Designing a binder for a Streptomyces phosphopantetheine-binding protein

The target is a phosphopantetheine-binding protein from Streptomyces, and the sequence used may be one domain of it. Proteins of this family carry reaction intermediates on a flexible phosphopantetheine arm.

Target sequence: MRNGGSLSRAQFERVFHRLLTAALAAQDVPEDGTTLADAGLDSFRTLALMMDMEEEFNFLWPATTMANATRSLSVTRLREEVWDLLERGES

The site combines a greasy surface with an acidic edge. On the target's helices, F44, L47, M51 and M66 offer nonpolar side chains, with the small residues A48, A63 and A67 among them. D52 and E54 supply negative charge, and a loop containing N58, F59, L60 and W61 borders the site.

The binder is a helical miniprotein of 94 residues.

Starting design: SREEKEFYAEFLEEALKDPELAAELIAVLEKRKRYREYAEKLKAFPSAGSAEAFVELFSEEDLARLVSFVLMMNPAYSEIYEEFLEEYERRARR

Folding the sequences together gives this model.
Amino acid sequence: MRNGGSLSRAQFERVFHRLLTAALAAQDVPEDGTTLADAGLDSFRTLALMMDMEEEFNFLWPATTMANATRSLSVTRLREEVWDLLERGES
Amino acid sequence: SREEKEFYAEFLEEALKDPELAAELIAVLEKRKRYREYAEKLKAFPSAGSAEAFVELFSEEDLARLVSFVLMMNPAYSEIYEEFLEEYERRARR
């Protein structure tokens, strides 16, 4: 545990999208198929966002995931990867 | 393994000779509670962070994270990283 406590999927999505829009300085969440690069994140801001997610959700990215260029990931894939890590890390 | 640790440390030694990269890495690390200790260790190594010093101060996992941070901050280092990886694999086959 967590958290967040027992973070529901809906609560996770609200927090995830809040962090993403703050990183983009945007009012709206990008479309799910948009890559982080197409949404406008440069390499530095992408790293900062990923570190902010680690702190907010209390998990650690695998080092190989970070090295393999998360900027090519879609918003959908990023969101699901974080959710999967949180489910694994709740023991 | 010790060999993987030394490989990561050798790459970091080369990459952090770039003073702007080193300063940017320290800045992003020190803003996060989880990574502040990494930043303090890097600051204690003025300019001369040697591979041996990296091996002594960091775990293999921490070194792998530092490598990934470098590669994310400046993807141009990916080509340098691949050169180091090819040499490491060549040595491991001997």

Its helix 2 places V28 against the target's F44 and M51. In the loop that follows, R32 pairs with D52, R34 hydrogen-bonds to N58 and to the backbone of E54 and F59, and Y35 meets M51 and E54. Helix 5 supplies R65, S68, F69, M72 and M73, which run along L47, M66 and their neighbors.

Every structure and every outcome below is computed; nothing here has been measured in the laboratory. Each step changes the incumbent, the best design so far, and a mutation is kept only if the new design ranks higher.

1. Position 71 is on the binder's helix 5. What happens when its leucine is trimmed to valine, L71V? Result: the mutation is predicted to be tolerated, with no real change, and the incumbent stays. L71 only grazes the target's A67, and V71 does the same. Both side chains are nonpolar and the contact is slight either way, which probably explains the small effect.

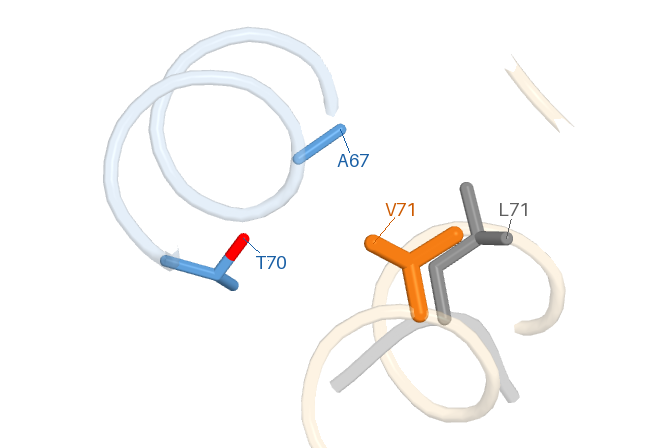
Close-up of L71V, with the old side chain in gray, the new one in orange and the target's A67 and T70 in blue. These views use one predicted model apiece and draw its polar contacts as dashes; the text goes by what most predictions agree on, which may be fewer bonds.

2. Position 78 is on helix 6. Does a larger, nonpolar side chain there, S78L, change anything? Result: by the model, the variant is neither more nor less likely to bind, so the incumbent is kept. Neither S78 nor L78 has a lasting contact with the target, so the interface offers little for this mutation to alter.

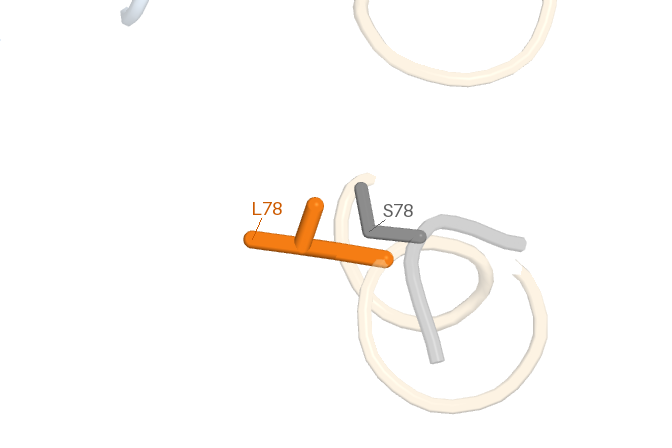
Close-up of S78L, with the old side chain in gray and the new one in orange, and no target residue close enough to be drawn.

3. Position 72 is on helix 5. Can leucine replace methionine, M72L? Result: predicted binding is about as strong as before, and the incumbent remains. M72 lies against the target's T46, L47, M50 and M66, whereas L72 keeps L47 and adds A69. The contact list shortens without a visible penalty, perhaps because one nonpolar side chain still covers L47.

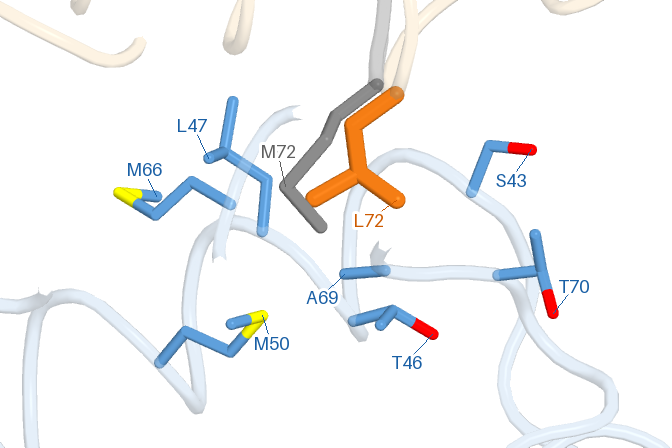
Close-up of M72L, showing the target's S43, T46, L47, M50, M66, A69 and T70.

4. Position 24 is on helix 2. Does it matter if its negative charge is removed, E24S? Result: the mutation is expected neither to help nor to hurt, and the incumbent stands. E24 brushes the target's F44, and so does S24. An aromatic ring offers no charge partner for glutamate, so losing the acid probably costs little here.

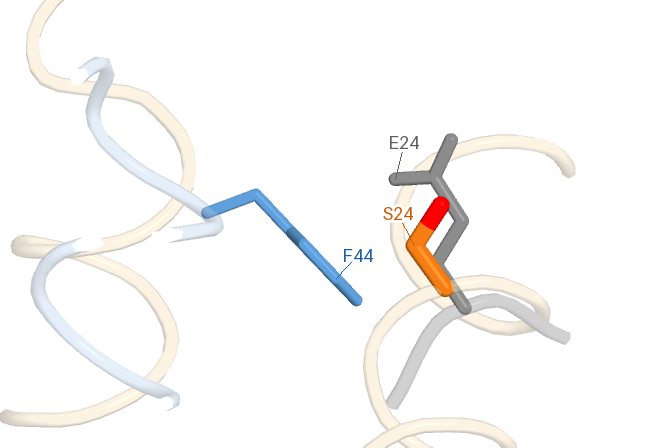
Close-up of E24S beside the target's F44.

5. Back at position 72, is there room for an aromatic ring, M72F? Result: this too is predicted to be tolerated, level with the incumbent, which is retained. F72 keeps the target's T46, L47 and M50, gives up M66 and gains A69. Like leucine, phenylalanine is nonpolar, and that shared character may be what this position requires.

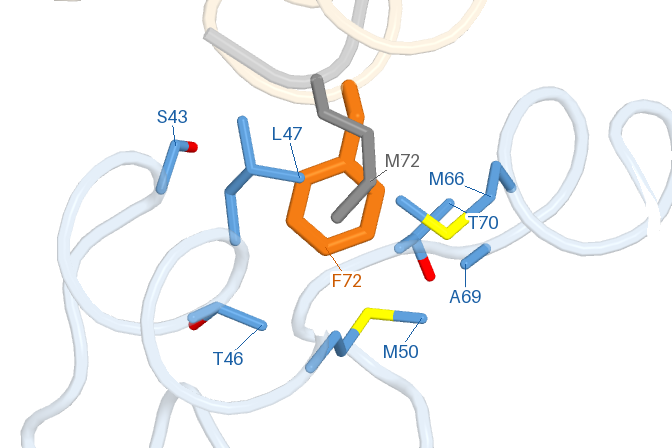
Close-up of M72F, showing the target's S43, T46, L47, M50, M66, A69 and T70.

6. Four mutations now arrive together: V28A on helix 2, Y35W in the loop, and R65Y and M73L on helix 5. Does the combination improve the complex? Result: it is predicted to destabilize the complex, and the incumbent is kept. In the incumbent, V28 covers F44 and M51, Y35 meets M51 and hydrogen-bonds to E54, R65 hydrogen-bonds to the backbone of W61, and M73 touches L47. The model cannot place the variant reliably, so its new contacts are unknown. Losing the positive charge of R65 and the bulk of V28 may contribute, but the step does not separate the four.

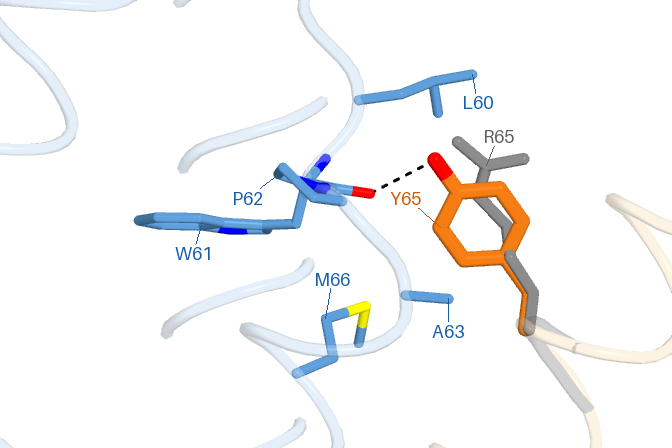
Close-up of R65Y, showing the target's L60, W61, P62, A63 and M66.

7. The next set is R32M in the loop with S68F, F69V and M72S on helix 5. What does the model make of it? Result: the variant is less likely to bind, by the model, and the incumbent stays. Before the change, R32 forms a salt bridge with the target's D52 and hydrogen-bonds to the backbone of A48, S68 lies on M66 and A67, F69 covers L47, M51 and M66, and M72 spans T46 to M66. The new placement is not trustworthy. R32M certainly removes the charge that pairs with D52, a plausible cost, though the share of each mutation is unresolved.

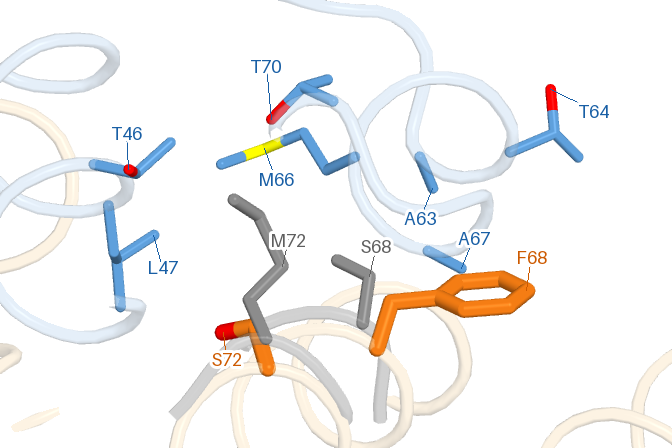
Close-up of M72S and S68F, with the variant laid onto the earlier design's pose, showing the target's T46, L47, A63, T64, M66, A67 and T70.

8. This step joins E10D on helix 1, R34V in the loop, and F69Q and M72V on helix 5. Do they work together? Result: predicted binding is weaker, and the incumbent is retained. E10 has no lasting contact to lose. R34, however, hydrogen-bonds to N58 and to the backbone of E54 and F59, and F69 covers L47, M51 and M66. Valine cannot replace arginine's hydrogen bonds, and glutamine puts a polar group where a ring met nonpolar side chains. Either could explain the drop, but the variant has no dependable pose to check against.

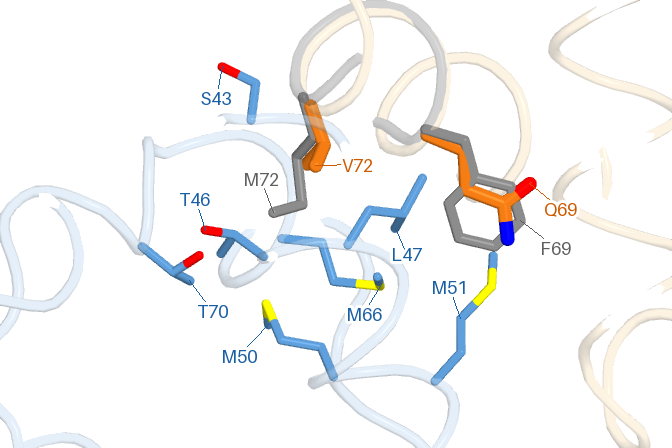
Close-up of M72V and F69Q, with the variant laid onto the earlier design's pose, showing the target's S43, T46, L47, M50, M51, M66 and T70.

9. Position 73 is on helix 5. What does M73L do by itself? Result: it is predicted to stabilize the complex by a large margin, and the L73 design becomes the incumbent. M73 touches only the target's L47, while L73 reaches both F44 and L47. Nearby, A27 now meets F44 and V28 meets L47, although R32 loses its hydrogen bond to the backbone of A48 and M72 loses T46. Leucine's branched, nonpolar side chain may simply suit this greasy spot better. The loss in step 6, which included M73L, therefore points to its companions.

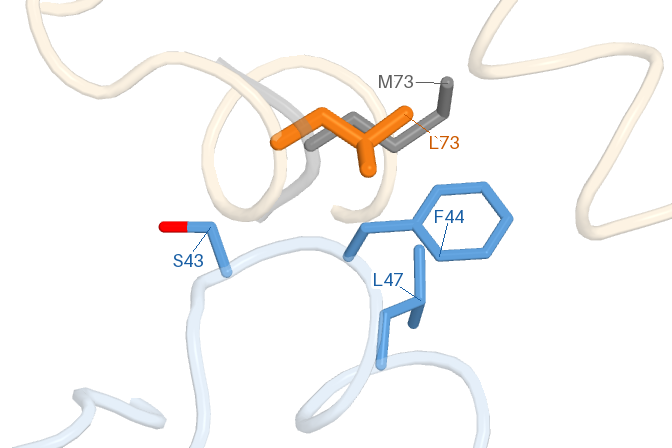
Close-up of M73L, showing the target's S43, F44 and L47.

10. On the new incumbent, E24S on helix 2, R32S in the loop, and R65V and F69M on helix 5 are combined. Can the interface absorb them? Result: the set is predicted to be strongly damaging, and the incumbent stays. S32 keeps M51 but loses A48 and the salt bridge with D52. V65 gives up L60 and the hydrogen bond to the backbone of W61, touching A63 instead, and M69 no longer reaches M66. S24 still only skims F44. K31 gains F44 and A48, and the backbone of M72 gains a hydrogen bond to S43, while M72 lets go of M66. The lost charge pairing at D52 is a likely contributor, but the mutations are not separated.

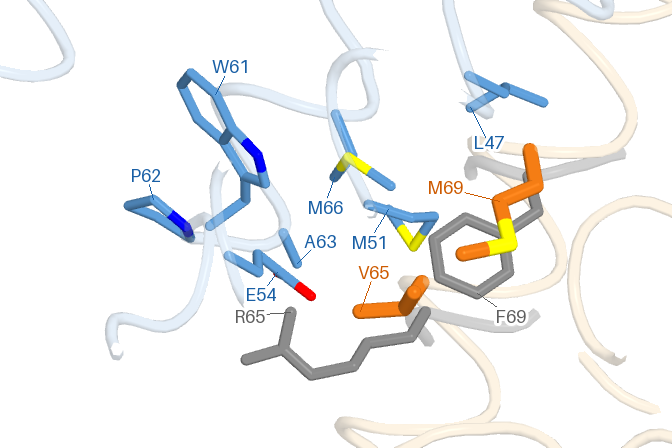
Close-up of F69M and R65V, showing the target's L47, M51, E54, W61, P62, A63 and M66.

11. Now E24F on helix 2, R32L in the loop, and M72W and L73M on helix 5 are tried together. Does more nonpolar bulk pay? Result: the complex is predicted to be far less stable, and the incumbent is kept. R32 again loses its charge, and with it the salt bridge to D52. L73M undoes step 9, a reversal already known to be costly in the model by itself. With no reliable pose for the variant, the effects of F24 and W72 cannot be judged.

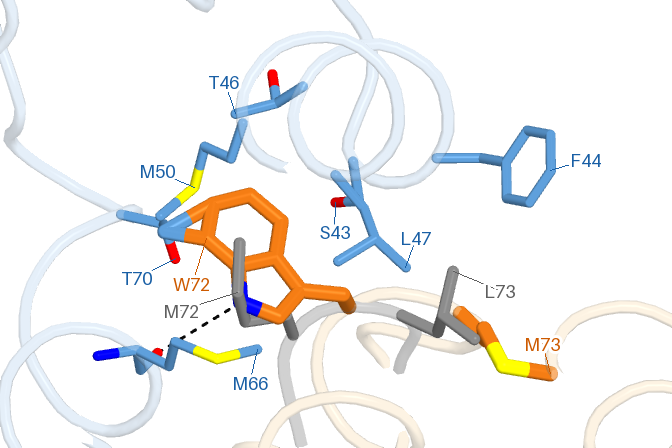
Close-up of M72W and L73M, showing the target's S43, F44, T46, L47, M50, M66 and T70.

12. Does position 72 accept a shorter side chain when nothing else changes, M72V? Result: the mutation is tolerated in the model, ranking level with the incumbent, which remains. M72 now lies against L47, M50, M66 and A69, and V72 holds on to L47 and M66. Valine, leucine, phenylalanine and methionine all perform alike here, which suggests that nonpolar character matters more than exact shape.

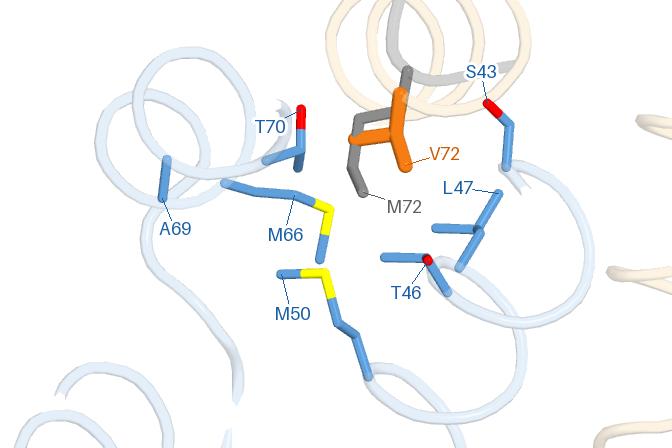
Close-up of M72V, showing the target's S43, T46, L47, M50, M66, A69 and T70.

13. Position 73 responded strongly to leucine. Is valine as good, L73V? Result: predicted binding is essentially unchanged, so the incumbent stays. V73 keeps F44 and L47, adds S43, and makes a hydrogen bond to S43 through its own backbone. L21 and E24 gain F44 and S68 gains A63, while A27 loses F44. Leucine and valine are both branched and nonpolar, which may be why both suit this position.

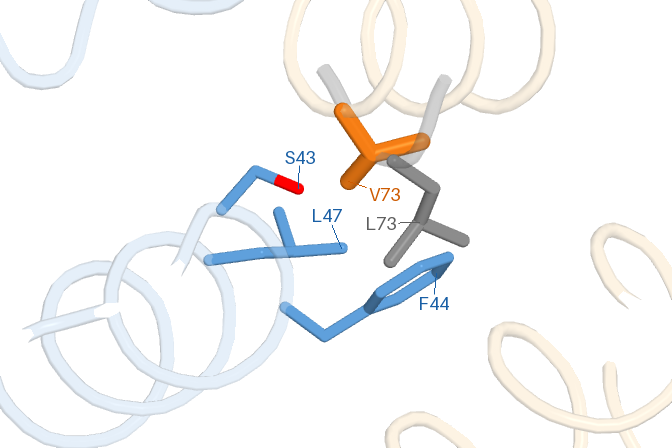
Close-up of L73V, showing the target's S43, F44 and L47.

14. Position 76 is on helix 6. Does adding a small polar group there matter, A76S? Result: the model expects neither benefit nor harm, and the incumbent is retained. Neither A76 nor S76 has a lasting contact with the target. The backbone of M72 gains a hydrogen bond to S43, but the ranking does not reflect it.

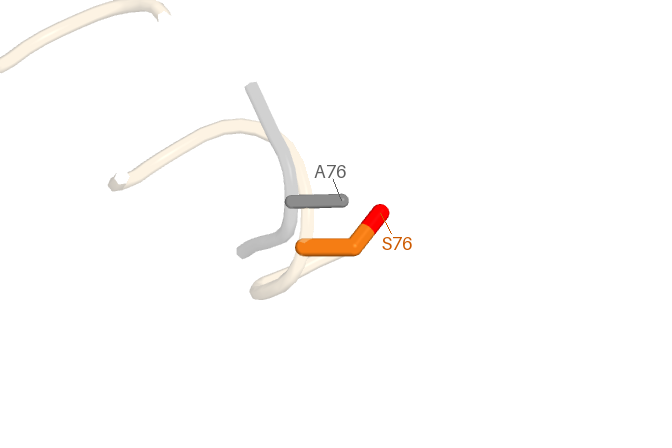
Close-up of A76S, with the old side chain in gray and the new one in orange, and no target residue close enough to be drawn.

15. Four mutations are combined: S68A, L71V and M72V on helix 5, and S78L on helix 6. Do they achieve anything as a group? Result: the group is predicted to be advantageous, a plain gain, and this design becomes the incumbent. A68 sits more firmly on A63, M66 and A67, which S68 only grazes. V71 now meets A67, V72 keeps L47 and M66, L78 skims A67, N68 and T70, and Y81 gains A67. More nonpolar contact around A67 may be the reason. M72V is neutral alone on the previous incumbent, and L71V and S78L are neutral alone on the starting design. S68A is never tested alone, so the credit belongs to the group.

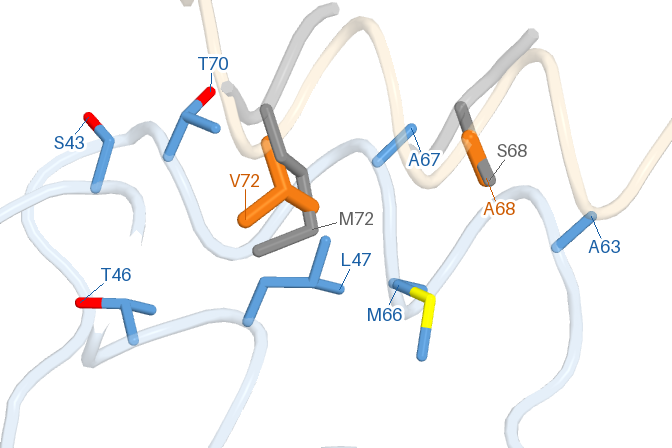
Close-up of M72V and S68A, showing the target's S43, T46, L47, A63, M66, A67 and T70.

16. Position 35 is in the loop after helix 2. Can histidine do the work of tyrosine, Y35H? Result: the mutation is expected to hurt, and the incumbent stays. H35 keeps the hydrogen bond to E54 but loses its contact with M51. R32 gains a hydrogen bond to the backbone of A48 and R34 one to the backbone of E54, yet these do not rescue the ranking. Histidine's smaller, more polar ring is probably a poorer cover for M51.

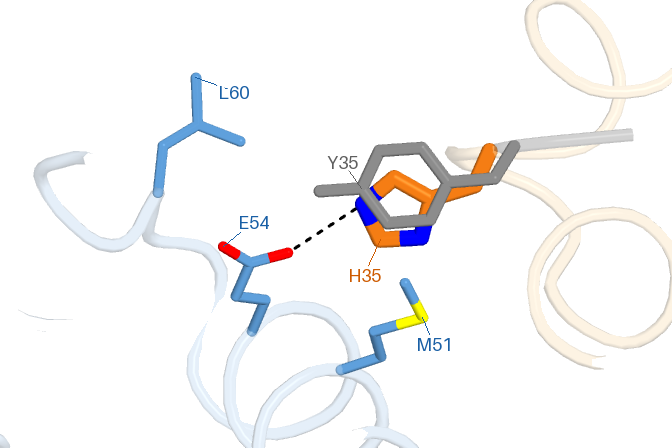
Close-up of Y35H, showing the target's M51, E54 and L60.

The best design overall is the incumbent from step 15. It carries S68A, L71V, M72V, M73L and S78L, and is predicted to be far better than the starting design.

Final design: SREEKEFYAEFLEEALKDPELAAELIAVLEKRKRYREYAEKLKAFPSAGSAEAFVELFSEEDLARLVAFVVVLNPAYLEIYEEFLEEYERRARR

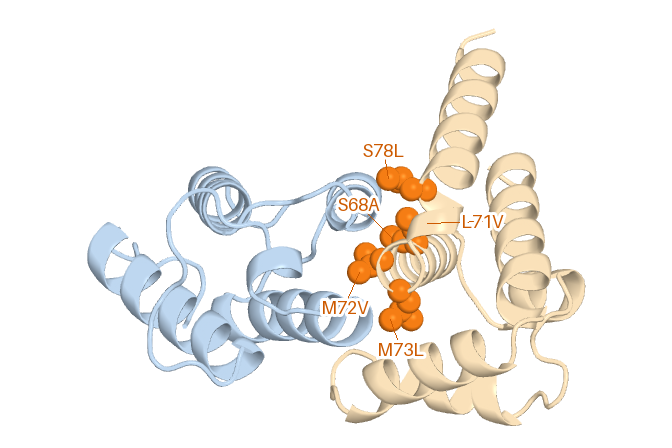
The whole final complex, with the target in pale blue, the binder in pale orange and the side chains that differ from the starting design as orange spheres.

What this target wants from a binder

The predictions favor a nonpolar helix face set against the target's F44, L47, M51 and M66. Binder position 73 gives the clearest lesson: leucine or valine ranks far above methionine. Position 72 is forgiving, accepting methionine, leucine, phenylalanine or valine; serine and tryptophan appear there only in losing groups. F69 covers L47, M51 and M66, and every set that replaces it loses, so keeping it is prudent though not proven. V28 deserves similar caution.

Near the target's A63 and A67, the predictions favor small or nonpolar side chains: A68, V71 and L78 arrive together in a winning group, their separate shares unknown. Phenylalanine at 68 is seen only in a losing set.

At the acidic edge, the predictions favor keeping R32 opposite D52 and R34 beside E54 and the F59 backbone. Uncharged replacements for either appear only in losing combinations, as do those for R65, near L60 and W61. At position 35, tyrosine is favored for both touching M51 and hydrogen-bonding to E54; histidine keeps only the second and ranks worse.

What to avoid, then, is giving up positive charge near D52 and E54, or putting polar groups against the greasy center. Positions with little contact, such as 76, offer little to gain from single changes. A longer contact list is no guarantee either: several mutations here add or lose contacts without moving the prediction.